# Side-chain changes in a minibinder against a bacterial SnoaL-like protein

Target, a SnoaL-like domain-containing protein: MDELQALIERQRIVDLITELFVSTDRRDWPAVIGCFTPKVQFDMSSLGGAPPAEVAATEIVAGWERGLAPLAAVHHQAGNFQVRLRGDEADVHCYAIASHYLPNPTGRNTRVFVGSYDLGLRAEAGRWRIHAFRFNAKYVEGNLELEKAAAGS

Starting design, a 66-residue minibinder: DDDDDDRLRVFANRLPTDDPDRSYYGVSVWPADADSPPPFFDFTIIPEDDLPPFVRRAIERAARRR

A model of the two together, with the target as the first chain:
């Protein structure tokens, strides 16, 4: 792979990760599923999720659809991309801030997750797909009980 | 109740938060007899004071092992 093609593939990889987060925020679940290989090494244990395991992309996304459904808005911002390209495989480390917004009677309407992702990607038929997905939580701030606060009494 | 401790698997991590007065956990629960991890990723953020007893016992058991 020449240097120009490597630059193009790096941009395509960043574009895929951007599509993942933008599509999640838009609740475009078919587009989110399309960002993954059919089965994914999945690790959200840093936030209390199950231990790392291979999980179907459809099941990952069904869980996100359920978990994010109550929120009025979700916003993912990713940056600080470090891409290691190895032919048709890539490893990416990036920073992310995810803000959850849900108006509620307390007036404390946001919950913010701060951390990083470690992503494994593979090129298939000219398109990059995520086959390994890990979130590394650094801290969470704001109203951690948004849904309970909105349910109210 | 503690009757369900052996039938349920609990994963919990204490979350780093900006609240100096309360501790929070991310918590996932599924059947202990599952041959593989369940496919769900929903964790619930629960303040330490509100932990269900079976979750609290699981956290305490894990802490004693370490």
């Amino acid at each position: 792979m020449d240097e120009l093609q490597a630059l193009i593939e790096r941009q395509r990889i960043v574009d895929l990760i951007t599509e993942l987060f933008v599509s999640t925020d838009r609740r475009d679940w078919p587009a989110v599923i399309g960002c993954f290989t059919p089965k994914v090494q999945f690790d959200m244990s840093s936030l209390g999720g199950a231990p790392p395991a291979e999980v179907a992309a459809t099941e990952i996304v069904a869980g996100w659809e359920r978990g994010l459904a109550p929120l009025a808005a979700v916003h993912h911002q990713a940056g600080n991309f470090q891409v290691r390209l190895r032919g048709d495989e890539a490893d990416v480390h990036c920073y992310a801030i995810a803000s959850h917004y849900l108006p509620n009677p307390t007036g404390r309407n946001t919950r913010v997750f701060v951390g990083s992702y470690d992503l494994g990607l593979r090129a298939e038929a000219g398109r990059w797909r995520i086959h390994a997905f890990r979130f590394n939580a650094k801290y969470v701030e704001g109203n951690l009980e948004l849904e309970k606060a909105a349910a109210g009494s | 109740d503690d009757d369900d401790d052996d039938r349920l698997r609990v994963f919990a991590n204490r979350l780093p938060t900006d609240d100096p007065d309360r501790s929070y956990y991310g918590v996932s629960v599924w059947p202990a007899d599952a041959d593989s991890p369940p496919p769900f990723f929903d964790f619930t953020i629960i303040p330490e004071d509100d932990l269900p007893p079976f979750v609290r016992r699981a956290i305490e058991r894990a802490a004693r092992r370490r």

The starting design lay across target residues 42–59 and 138–148, with target Phe113 also in contact. The site offered hydrophobic side chains such as Leu47 and Leu144, exposed backbone at Gly48 and Val140, and charges at Glu141, Glu145 and Lys148. All structures and binding effects here are model predictions, and experiments might show otherwise.

Each mutant was compared with the parent sequence, meaning the best design up to that point. Below, residues belong to the binder unless assigned to the target.

## 1. Phe11Ile, Asp18His, Tyr24Phe

Phe11, in the first strand, rested on target Pro51. Loop residue Asp18 lay against the like-charged target Glu141, and Tyr24, in the second strand, covered target Leu144 and Glu145. With the three changes, the predicted grip loosened, and the parent sequence was kept. The mutant could not be placed reliably, leaving the cause unresolved. Removing an apparent charge repulsion was evidently not enough in this combination.

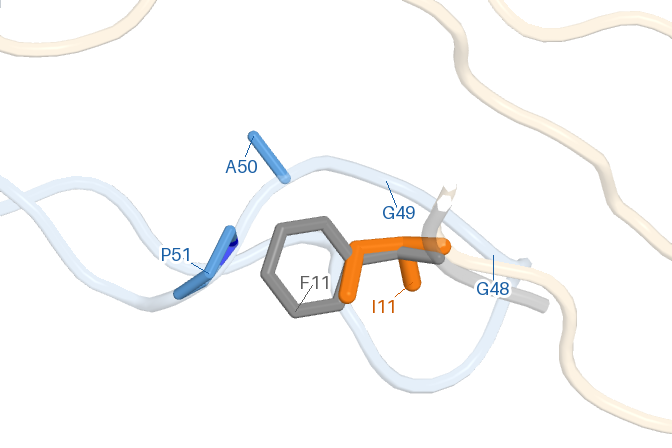
Phe11Ile near target Ala50 and Pro51, with the old side chain gray, the new one orange and target residues blue. Here and below, any dashes link polar atoms that lie close in one sampled model; a bond that most other predictions lack is treated as absent in the text.

## 2. Phe40Pro

Phe40, in the loop before the third strand, only grazed target Arg66. The mutant was predicted to bind about as well as the parent sequence and was not adopted. Pro40 settled against target Val55, Glu59 and Ile60, but Trp30, Pro37 and Pro39 lost contacts, so the gains and losses may have cancelled.

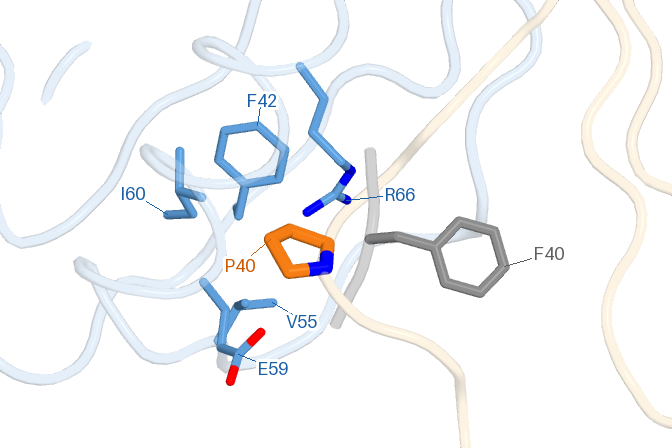
Phe40Pro with target Val55, Glu59, Ile60 and Arg66.

## 3. Gly26Gln, Phe41Leu, Asp42Glu

Gly26, in the second strand, lay just within reach of target Leu47 and Gly48. In the loop, Phe41 leaned on target Phe42 and Val55, while Asp42 brushed target Gly63, Arg66 and Gly67. Together, the changes sharply reduced predicted binding and were discarded. No dependable pose emerged. A side chain at position 26 may have crowded the target, although that change was not isolated.

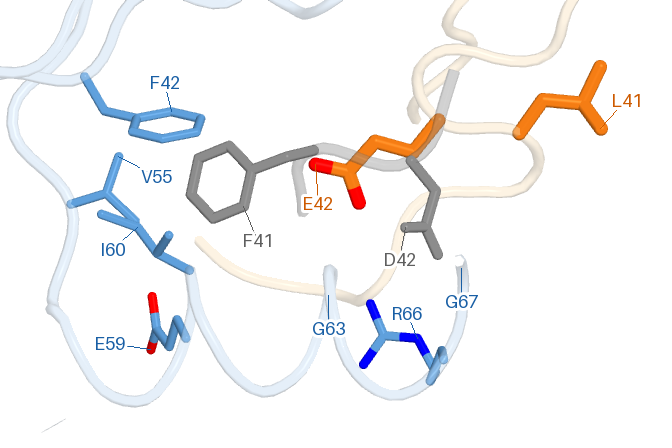
Phe41Leu and Asp42Glu, laid onto the parent pose, with target Phe42, Val55 and Arg66.

## 4. Ser28Tyr, Asp42His, Asp50Asn

Ser28, in the second strand, hydrogen-bonded to the backbone of target Gly48 and touched target Gly49. Asp42 made only glancing contact, and Asp50 formed a salt bridge with target Lys148 near target Glu145. The predicted outlook was strongly negative, and the parent sequence stood. No reliable pose was found. Plausible causes included tyrosine's bulk against the target's glycine loop and the loss of the salt bridge.

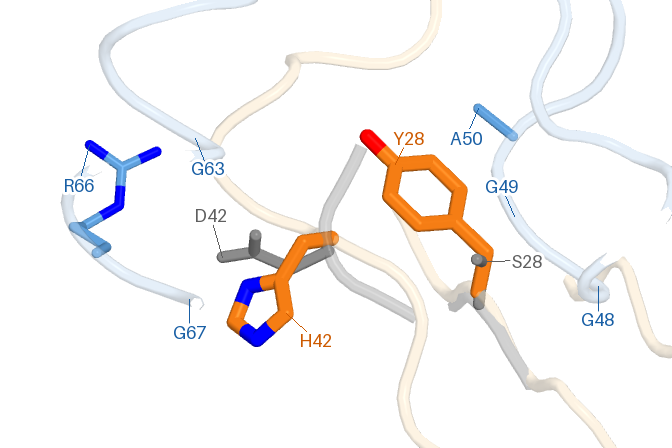
Ser28Tyr and Asp42His with target Gly48, Gly49, Gly63 and Arg66.

## 5. Asn13Ser, Phe43Ile, Pro47Lys

Asn13, in the first strand, hydrogen-bonded to the backbone of target Ser45. In the third strand, Phe43 contacted target Met44 and Leu47, and Pro47 met target Glu145. The modelled grip stayed much as it was, so the changes were not kept. Ser13 bonded to the backbone of target Ser46 instead, and Ile43 lay along target Leu47–Gly49, apparently serviceable replacements. Lys47 hardly reached target Glu145 despite their opposite charges, and Arg22 lost its salt bridge to that glutamate.

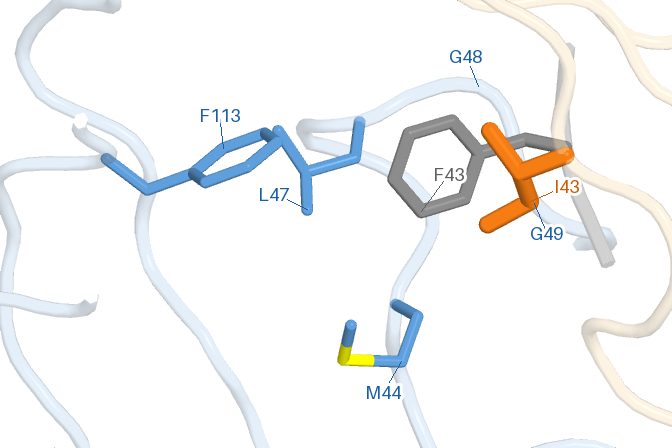
Phe43Ile with target Met44, Leu47 and Phe113.

## 6. Pro39His

Loop residue Pro39 rested against target Glu59. The histidine mutant was predicted to bind essentially no differently, and the parent sequence remained. His39 found no lasting partner, which suggested that the proline's contact contributed little in this arrangement of the loop.

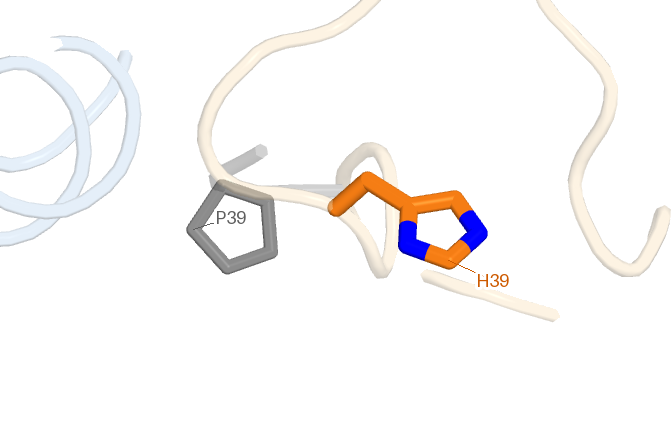
Pro39His, with no target residue close enough to be drawn.

## 7. Phe11Leu, Gly26Gln, Pro37Val

Phe11 contacted target Pro51, Gly26 skirted target Leu47 and Gly48, and loop residue Pro37 touched target Ala53. These changes greatly reduced predicted binding and were dropped. The binding mode was again uncertain. Gly26Gln had now appeared in two severe losses, strengthening the suspicion that this position had little room without proving it.

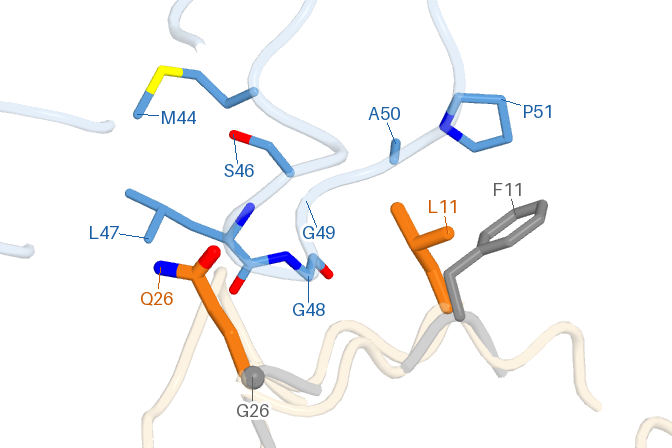
Phe11Leu and Gly26Gln, laid onto the parent pose, with target Leu47, Gly48 and Pro51.

## 8. Pro16Arg

Pro16, in the loop after the first strand, sat against target Lys138 and Tyr139 and made a backbone hydrogen bond with target Val140. The predicted outlook for the change was positive, and this mutant became the parent sequence.

Arg16 preserved the Tyr139 contact and the backbone bond. Phe11 gained target Ala50, while Trp30, Pro37 and Pro39 lost contacts, so the contacts did not readily explain the benefit. A positive charge may have helped an acidic binder approach a stretch bearing target Glu141 and Glu145.

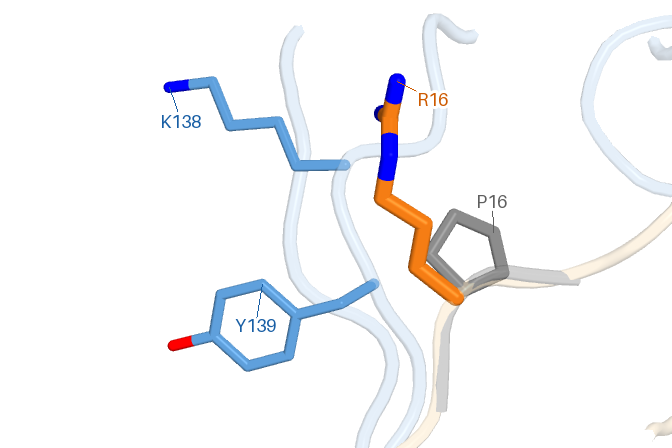
Pro16Arg with target Lys138 and Tyr139.

## 9. Phe41Ala

In the new parent sequence, Phe41 had no persistent target contact. Trimming it to alanine left the predicted grip about the same, and the change was set aside. Ala41 just reached target Gly63, while Phe11 added contacts with target Ser45, Gly48 and Gly49. The ring at position 41 appeared dispensable.

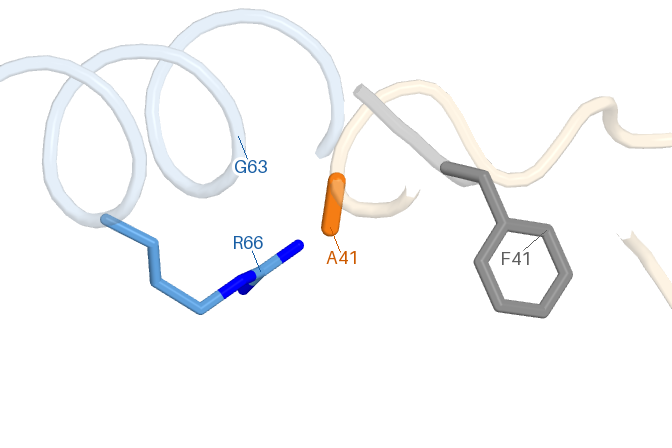
Phe41Ala with target Gly63 and Arg66.

## 10. Phe11Ala, Phe40Pro, Phe43Trp

Phe11 covered target Ala50 and Pro51, Phe40 met target Phe42, and Phe43 rested on target Leu47. The triple mutant was predicted to bind comparably, so the parent sequence was retained. Ala11 kept only faint contacts, whereas Pro40 added target Ile60 and Trp64, and Trp43 extended to target Phe113. This new hydrophobic packing may have offset what was given up at position 11.

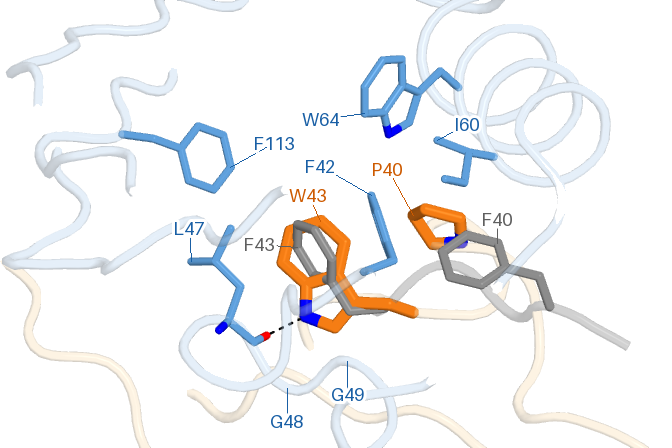
Phe40Pro and Phe43Trp with target Phe42, Leu47, Trp64 and Phe113.

## 11. Pro39Phe

Pro39 no longer held a consistent target contact in the parent sequence. Phenylalanine did essentially nothing to predicted binding and was not carried forward. Phe39 merely brushed target Arg66, so the ring presumably had no hydrophobic surface within reach in this pose.

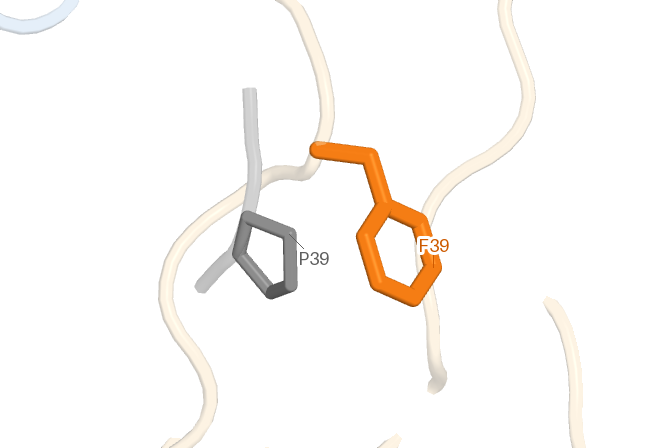
Pro39Phe, with no target residue near enough to be shown.

## 12. Phe11Ala, Phe41Ala, Phe43Trp

Phe11 lay on target Ala50 and Pro51, Phe41 lacked a regular partner, and Phe43 contacted target Leu47. The predicted outlook was positive, and all three changes entered the parent sequence.

Trp43 hydrogen-bonded to the backbone of target Leu47 and packed against target Leu47, Gly48 and Phe113. Its indole offered both a broad face and a hydrogen-bond donor that phenylalanine lacked. Ala41 nestled against target Gly63, Ala11 made slight contact, and Pro39 regained target Glu59. Each change had appeared in a neutral mutant, so the benefit probably depended on the combination, perhaps because the alanines let the binder seat more closely.

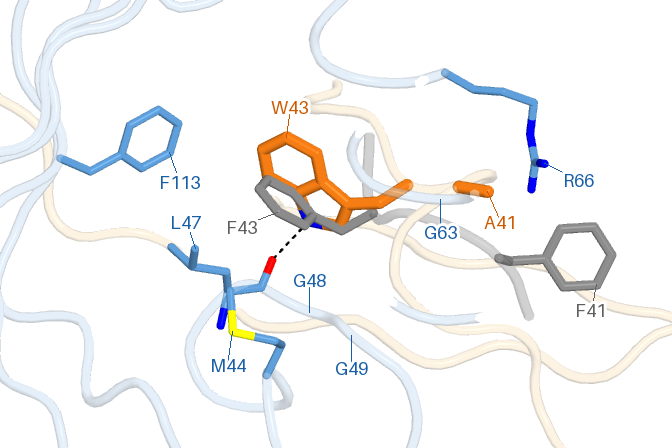
Phe43Trp and Phe41Ala with target Leu47, Gly63 and Phe113.

## 13. Ala11Ile, Arg16Met, Val27Ala

Ala11 skimmed target Gly48–Pro51, Arg16 engaged target Tyr139 and the Val140 backbone, and Val27, in the second strand, grazed target Leu47 and Gly48. The changes loosened the predicted grip greatly and were rejected.

Met16 and Ala27 reproduced the old contacts, and Ile11 pressed on target Ala50 and Pro51. However, Trp30 lost target Ala50, and Pro39 lost target Glu59 and Ile60. The branched isoleucine may have displaced the binder, or the missing arginine charge may have mattered; the two could not be separated.

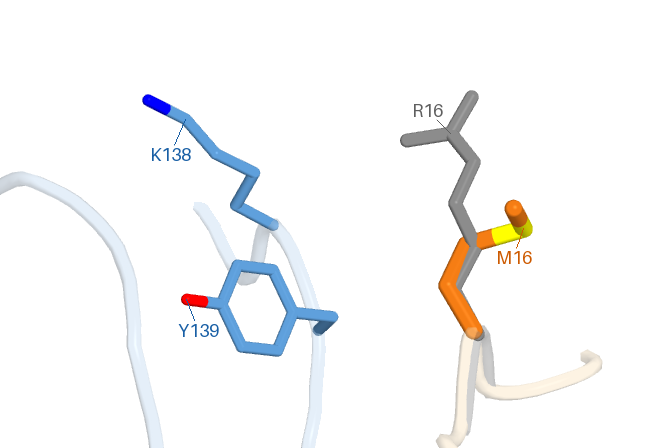
Arg16Met with target Lys138 and Tyr139.

## 14. Asp18Thr, Ala41Ile, Ile45Val

Asp18 lay against target Glu141 and now also hydrogen-bonded to the backbone of target Gly142. Ala41 touched target Gly63, and Ile45, in the third strand, spanned target Phe113 and Leu144. The mutant was predicted to bind worse, leaving the parent sequence in place. Thr18 lost the hydrogen bond, and the shorter Val45 no longer reached Phe113. These losses probably outweighed the charge relief and a new contact between Ile41 and target Arg66.

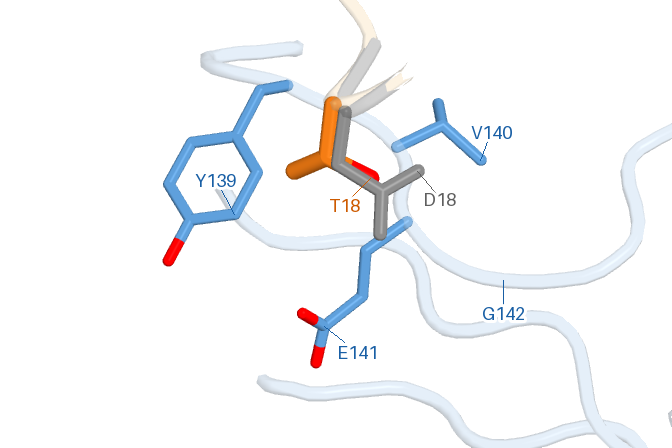
Asp18Thr with target Glu141 and Gly142.

## 15. Asn13Gln, Pro39Phe, Phe40Pro

Asn13 hydrogen-bonded to the backbone of target Ser45 and Ser46. Pro39 now contacted target Phe42, Glu59 and Ile60, while Phe40 lay on target Met44 and Trp64. The changes improved predicted binding, and this mutant became the parent sequence.

Gln13 touched target Ser46 without the hydrogen bonds. Phe39 packed among target Phe42, Met44 and Leu47, and its backbone hydrogen-bonded to target Trp64. Pro40 met target Trp64 and Gly67, and Pro38 gained target Glu59 and Gly63. Both loop changes had been neutral singly in earlier parents. Here the proline may have shaped the loop so that the ring could reach a hydrophobic patch, although Gln13 could also have contributed.

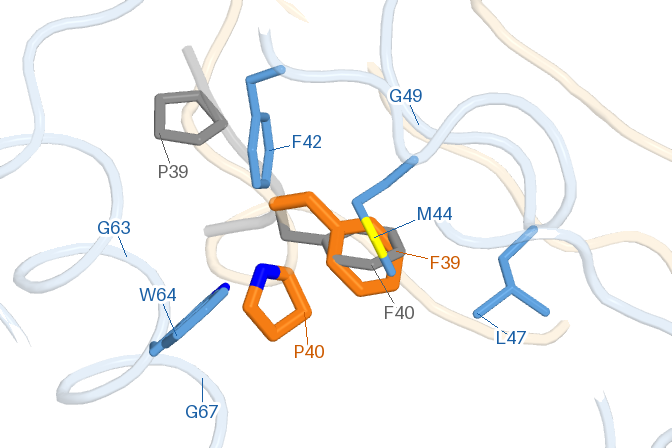
Pro39Phe and Phe40Pro with target Phe42, Met44, Leu47 and Trp64.

## 16. Ala12Glu, Phe39Ile, Pro47Asn

Ala12, in the first strand, lightly touched target Gly48. Phe39 occupied the patch formed by target Phe42, Met44 and Leu47, and Pro47 rested on target Glu145. The predicted outlook was strongly negative, and the parent sequence was kept. No trustworthy pose was obtained. Isoleucine may have filled the patch poorly, but a new charge beside the target's glycine loop or the loss of the proline could also have been responsible.

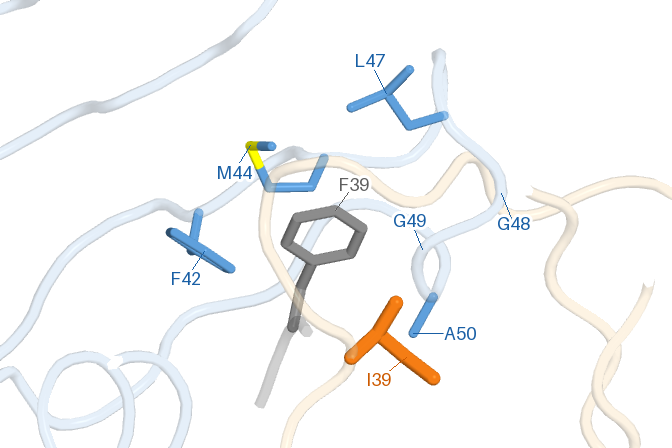
Phe39Ile, laid onto the parent pose, with target Phe42, Met44 and Leu47.

## The best design and the target's preferences

The best design was mutant 15: DDDDDDRLRVAAQRLRTDDPDRSYYGVSVWPADADSPPFPADWTIIPEDDLPPFVRRAIERAARRR

It carried Phe11Ala, Asn13Gln, Pro16Arg, Pro39Phe, Phe40Pro, Phe41Ala and Phe43Trp. It was predicted to bind far better than the starting design, with a confidently modelled interface.

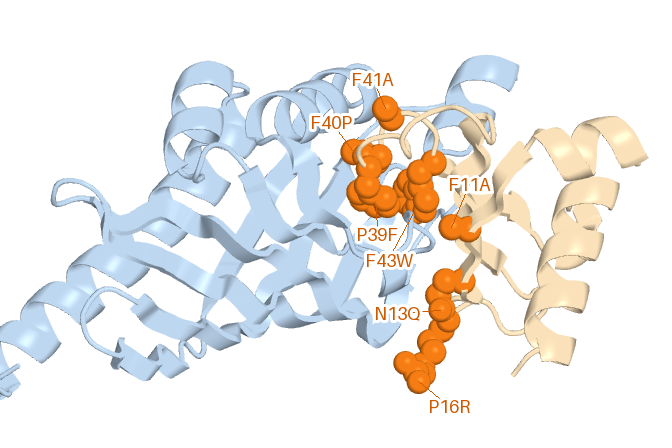
The final complex, with the target pale blue, the binder pale orange and side chains differing from the start as orange spheres.

The predictions favored hydrophobic coverage of the target: Phe39 against target Phe42, Met44 and Leu47, Trp43 and Ile45 against target Phe113, and Leu15 against target Leu47. Tyr24 and Ile45 covered target Leu144, and Trp30 covered target Ala50 and Pro51. The aromatic changes were favorable only in combinations that included compact neighbors, Pro40 or Ala41.

Polar anchors completed the interface. Arg16, the only change beneficial alone, finally hydrogen-bonded to the backbone of target Lys138 as well as Val140. Asp18, Ser28 and Trp43 bonded to the backbone of target Gly142, Gly48 and Leu47, respectively, while Arg22 and Asp50 formed salt bridges with target Glu145 and Lys148.

The predictions disfavored mutants with larger side chains at positions 12, 26 or 28, or with isoleucine or leucine at 11, all beside the target's Gly48–Pro51 loop. They also disfavored those that gave up Arg16, Asp18, Phe39, Ile45 or Asp50. These cautions all came from combined changes, so they identified risks rather than individual causes.